The target was a ubiquitin-like domain-containing protein.

Target sequence: MQEVTVVPPPPPPLLLFVVNVKTAATVWIEVSQSDKVSMLKNYTLKKTGIPVEEQILLHSGEELKDEYVLRDCAAALQDNNVVHLVDRRDAPGEITAEEAVTGEAVPAAAHTNN

Starting minibinder: DEEALRRVEEIAARYGDEDARHLAKFVRNLYRQRRERGESLSWVLAQFRYGRRLAPNFDPRLFDEVERVVERFARREAQ

The two are predicted to dock like this:
């Protein structure tokens, strides 16, 4: 006779805002607190197309390393937290080019012909 | 909290996509966190607006409908 085992339901997944620092695009990612950061990067790849080896994930100013288990991160991740995504392929020059284009809207000061 | 959340979930069900489901979960998390932390419904509204600013590429009508619900209940509490 098997004793009735009440298995508590697994905790629901965390919902995280993953925000690309270059594009400001946000995706919602659900991930288990028992998952490793490497799994979070896989989910992020699926929604963003950014290869996992190119992803740097930051939470509270600290990098989330692949081998970390989410529940054990020093700055404990909670539902609705923001994780910033940096794509290693977005070298500083790309951001600089974006800034230069933004500044182009002031032509009166930029063109002195003498 | 339960009435506000039920209305939010009904709105999300009408849109029916994954983003709407996640928005509803975002709001469900806010009401739960409010209760756990002893925060006000105005706190929920502030958190919702912050999250909305992070998601500028999502359907503004969905966010407007959900915000109106969250706002209504925050106003009731403040009276």

All structures and binding outcomes here were computed, and none was measured.

We begin with Q47R+R76E, at two binder positions that had no lasting contact with the target. Put simply, the pair was predicted to make the binder stick less tightly. Neither new side chain engaged the target, so the contacts did not explain the loss, and the starting design remained the current lead.

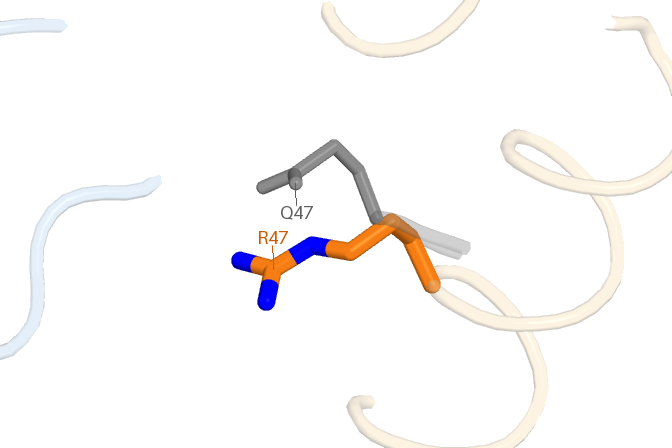
Q47R, with the old side chain gray and the new one orange; target residues, blue in close-ups, are too distant to appear. Here and below, any dashes link polar atoms that lie close in one sampled model; a bond that most other predictions lack is treated as absent in the text.

L23M+F26S changed two residues in the binder's second helix that lay against the target's W28, with F26 also touching target F17 and N80. The predicted effect on binding, judged against the current lead, was a large reduction. The mutant could not be placed reliably, perhaps because serine is too small and polar to cover that aromatic patch.

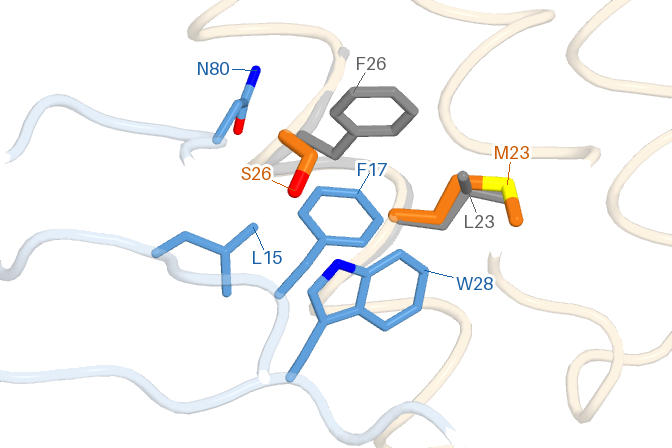
F26S and L23M laid onto the earlier pose, beside target L15, F17, W28 and N80.

Next came H22K+L41P+F58E. Binder H22 had touched the target's L15, W28 and E30, F58 had leaned on that same tryptophan, and L41 had no regular partner. In this mutant, the modelled interaction was greatly weakened, and no convincing complex emerged. Charges replacing rings around W28 could have been responsible, as could a proline in the third helix.

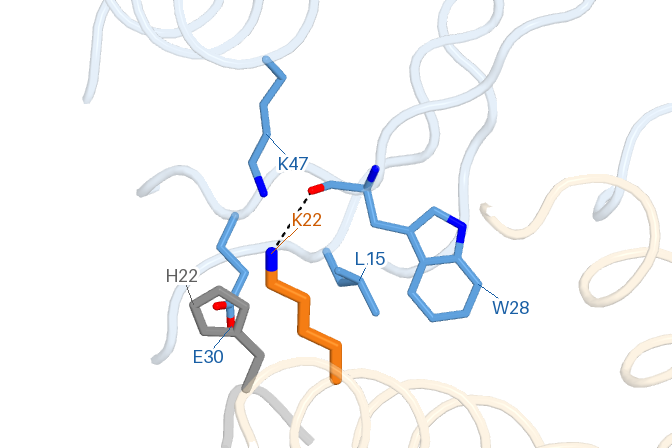
H22K with target L15, W28, E30 and K47.

In R21K+Y50R+G51I, the original arginine had formed a salt bridge with target E30, while the tyrosine and glycine only grazed target V82 and F17, respectively. This binder was predicted to stick far worse than the current lead. I51 did settle against F17, but K21 let go of E30, and binder E18, H22 and K25 also lost contacts. The added hydrophobic contact apparently could not make up for that.

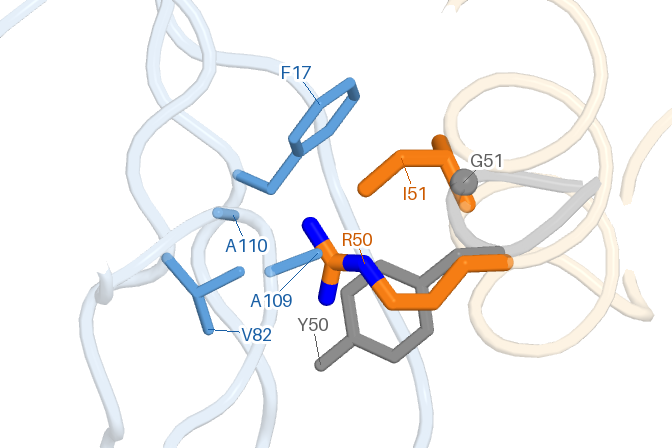
Y50R and G51I near target F17, V82, A109 and A110, with the old binder laid onto the new pose.

D19N+Q47R+F58M altered an aspartate that brushed target W28, a glutamine with no stable contact, and a phenylalanine resting on W28. There was reason to expect much weaker binding. N19 and M58 kept similar contacts and R47 found no partner, but the binder shifted. The contacts offered no clear cause.

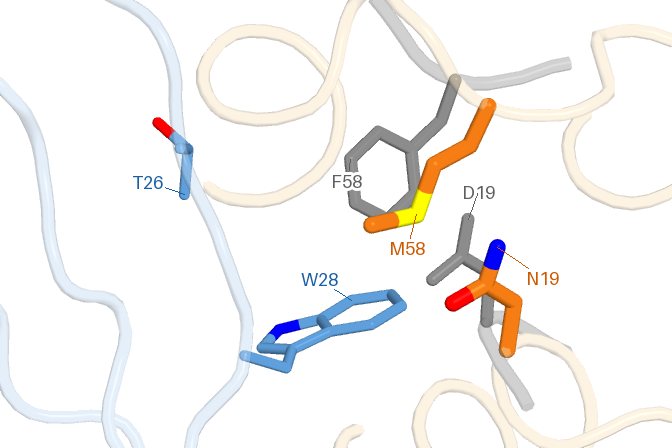
F58M and D19N with target T26 and W28.

Then came F26Y+L54F+P56G. Binder F26 and L54 had both pressed against target F17, L54's backbone had hydrogen-bonded to target T26, and P56 had skimmed target A24. In short, the binder was predicted to hold far less tightly. It had no dependable placement, possibly because of crowding near F17 or a loop loosened by glycine.

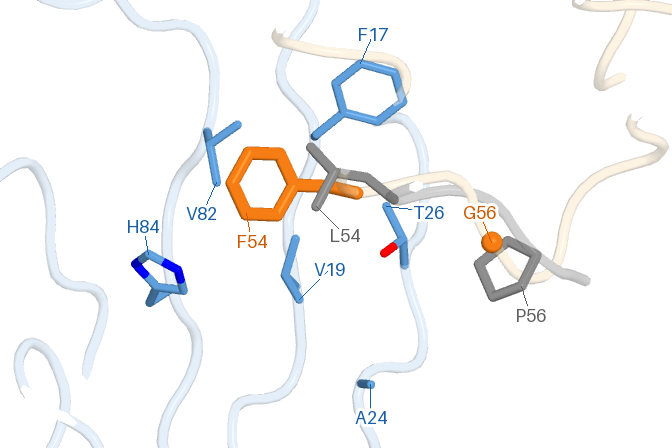
L54F and P56G with target F17, V19, A24, T26, V82 and H84.

L54F+N57H combined that same leucine mutation with one at a loop residue that lightly touched target T26. The computed effect on binding was a reduction. F54 reached the target's F17, V19 and V82, and its backbone now bonded to target W28. The binder shifted, gaining some packing elsewhere, but its H22 lost a hydrogen bond to target E30 and its N29 stopped nestling against target N80. Those losses may have outweighed the gains.

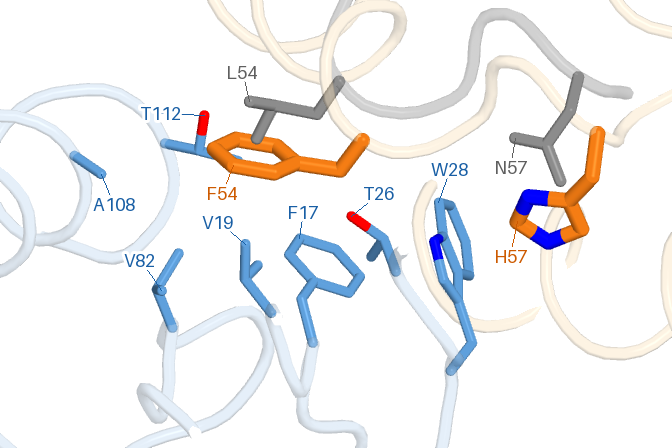
L54F and N57H near target F17, V19, T26, W28 and V82, with the old binder laid onto the new pose.

L23E+F26L+L30F returned to the second helix, where L23 and F26 covered target W28 and L30 just reached target N80. In this mutant, the predicted interaction was severely weakened, with no trustworthy arrangement of the two chains. Burying a glutamate against tryptophan was a plausible cost, as was losing the ring of F26.

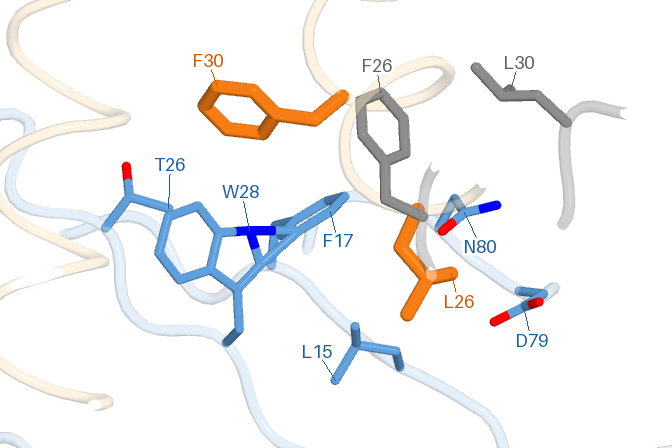
F26L and L30F with target L15, F17, T26, W28, D79 and N80.

In K25E+L30S+A55V, the lysine had lain along target L15, hydrogen-bonded to the backbone of target P13 and paired with target E30. The other two had only brushed the target's N80 and T26. This binder was expected to stick much worse than the current lead, and its position was unresolved. Repulsion between the new glutamate and E30 may have contributed.

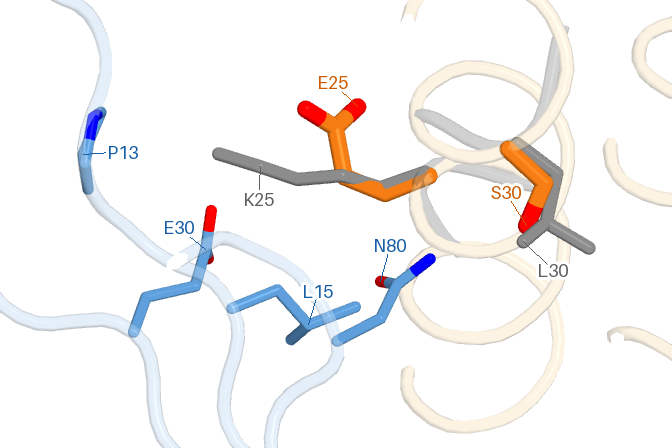
K25E and L30S laid onto the earlier pose, beside target P13, L15, E30 and N80.

K25L+L54M replaced the same lysine, along with the leucine on target F17. The calculations gave reason to expect far weaker binding, and produced no reliable complex. Leucine, like glutamate, cannot supply lysine's positive charge, which suggested that the charge mattered, although position 25 was never changed alone.

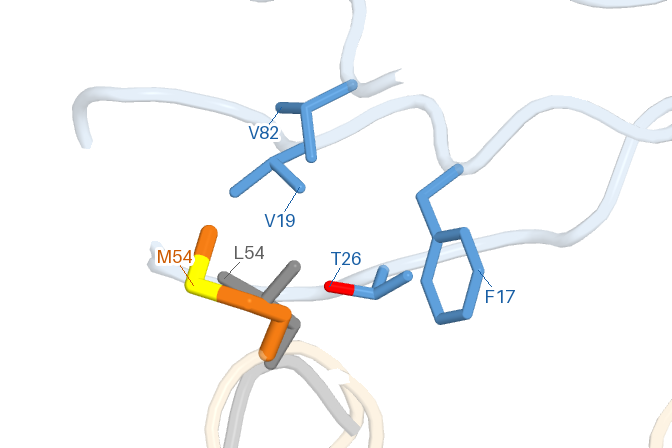
L54M laid onto the earlier pose, beside target F17, V19, T26 and V82.

Q33I+A55M changed a glutamine hydrogen-bonded to the backbone of target D79 and the loop alanine that grazed target T26. Put simply, the pair was predicted to make the binder stick more tightly, and this became the current lead. The binder shifted and I33 gave up the hydrogen bond, but M55 spread across the target's F17, T26, V27 and W28. A long, flexible, nonpolar side chain probably filled space on those strands that alanine had left open, though the two mutations were not tested separately.

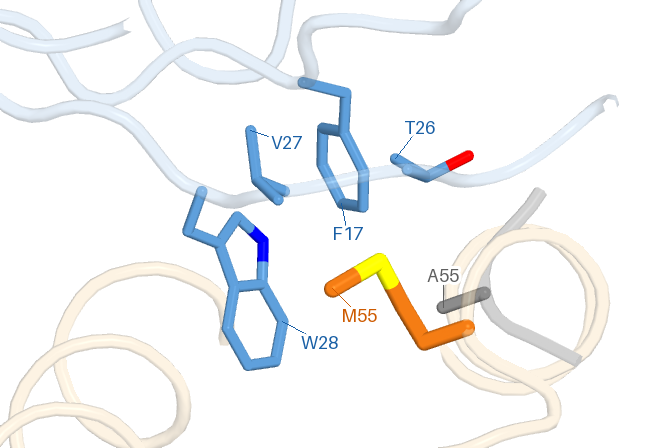
A55M with target F17, T26, V27 and W28.

On that background, E18D+F26Q altered the glutamate paired with target K47 and the phenylalanine on target F17, W28 and N80. The predicted effect was a steep drop in binding, with no credible docking. Aspartate may have been too short for the salt bridge, and glutamine too polar for the aromatic patch.

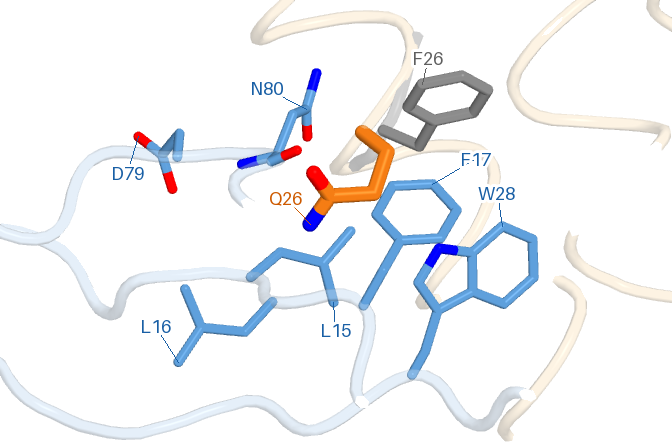
F26Q laid onto the earlier pose, beside target L15, F17, W28, D79 and N80.

E18Q+R21H replaced the binder residues that formed salt bridges with target K47 and E30, respectively. In this mutant, the computed interaction was much weakened. Q18 scarcely reached K47, and H21 offered E30 a hydrogen bond instead. Polarity alone seemed a poor substitute for complementary charge.

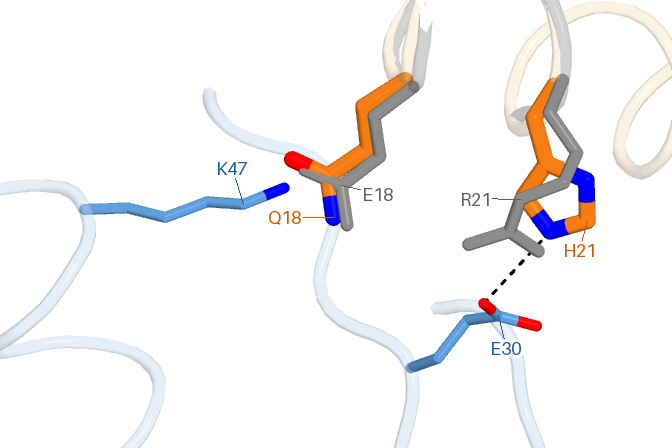
R21H and E18Q near target E30 and K47, with the old binder laid onto the new pose.

Q47R+F58G revisited the unpartnered glutamine in the third helix and the loop phenylalanine on target W28. This binder was predicted to stick better than the current lead, and took its place. R47 just brushed target A109, while G58 had no persistent contact, so the contacts hardly accounted for the gain. Both positions had been changed in losing mutants, which suggested that the accompanying mutations or the background mattered.

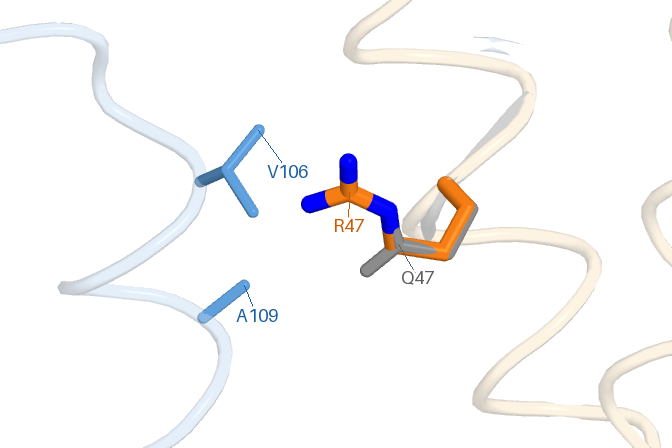
Q47R near target V106 and A109, with the old binder laid onto the new pose.

E10R+H22F changed a first-helix glutamate with no target partner and the histidine that sat among target L15, W28 and E30. There was reason to expect much weaker binding. No well-defined complex resulted, perhaps because phenylalanine keeps a ring but cannot make histidine's hydrogen bond to E30.

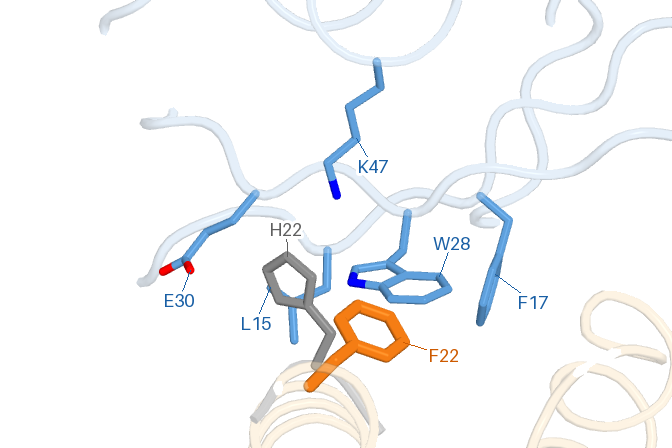
H22F with target L15, F17, W28, E30 and K47.

R7E+A46S+P56A involved three binder residues, none in regular contact with the target in the current lead. In plain terms, the trio was predicted to tighten binding, and it was kept. The new residues made no lasting contacts either, but binder R37 now met target N114, and binder L54 settled against target T26. The benefit was presumably indirect, perhaps through a small adjustment of the loop or helices.

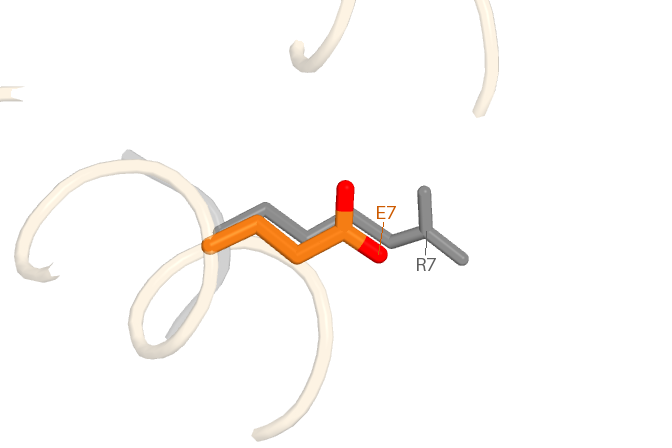
R7E, with no target residue near enough to be drawn.

The best design overall therefore carried R7E+Q33I+A46S+Q47R+A55M+P56A+F58G. It was predicted to bind far better than the starting minibinder, through a confidently modelled interface.

Final sequence: DEEALREVEEIAARYGDEDARHLAKFVRNLYRIRRERGESLSWVLSRFRYGRRLMANGDPRLFDEVERVVERFARREAQ

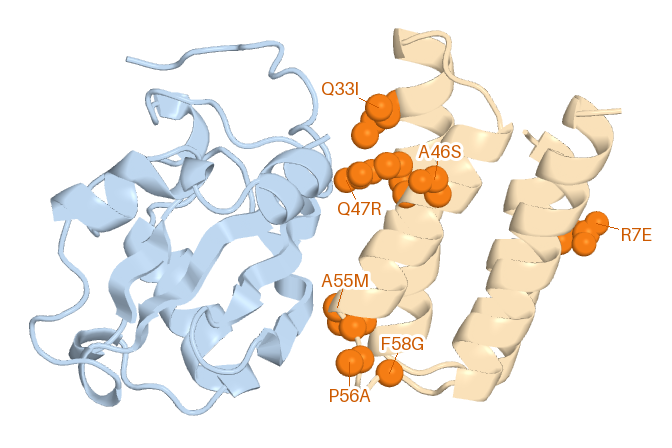
The final complex, with the target pale blue, the binder pale orange and the side chains that differ from the start as orange spheres.

So what did this target want? The predictions favored nonpolar cover for its F17 and W28, supplied by the binder's aromatic F26 and F63, leucines at 23 and 54, and a long methionine at 55. Around that core, they favored matched polar groups on the second helix: acidic E18 for target K47, basic R21 and K25 with hydrogen-bonding H22 for target E30, the amide of N29 for target D79 and N80, and basic R32 for D79. At the edge, binder I33 and R37 rested against target N114.

The predictions argued against neutralizing or reversing the charges at binder positions 18, 21 and 25, replacing H22 or F26, or swapping L54 for phenylalanine or methionine. Because mutations always came in groups, those lessons remained inferences. The room for improvement seemed to lie around the binder's loop at 55 to 58, which every retained mutant changed while leaving positions 18 to 32 intact.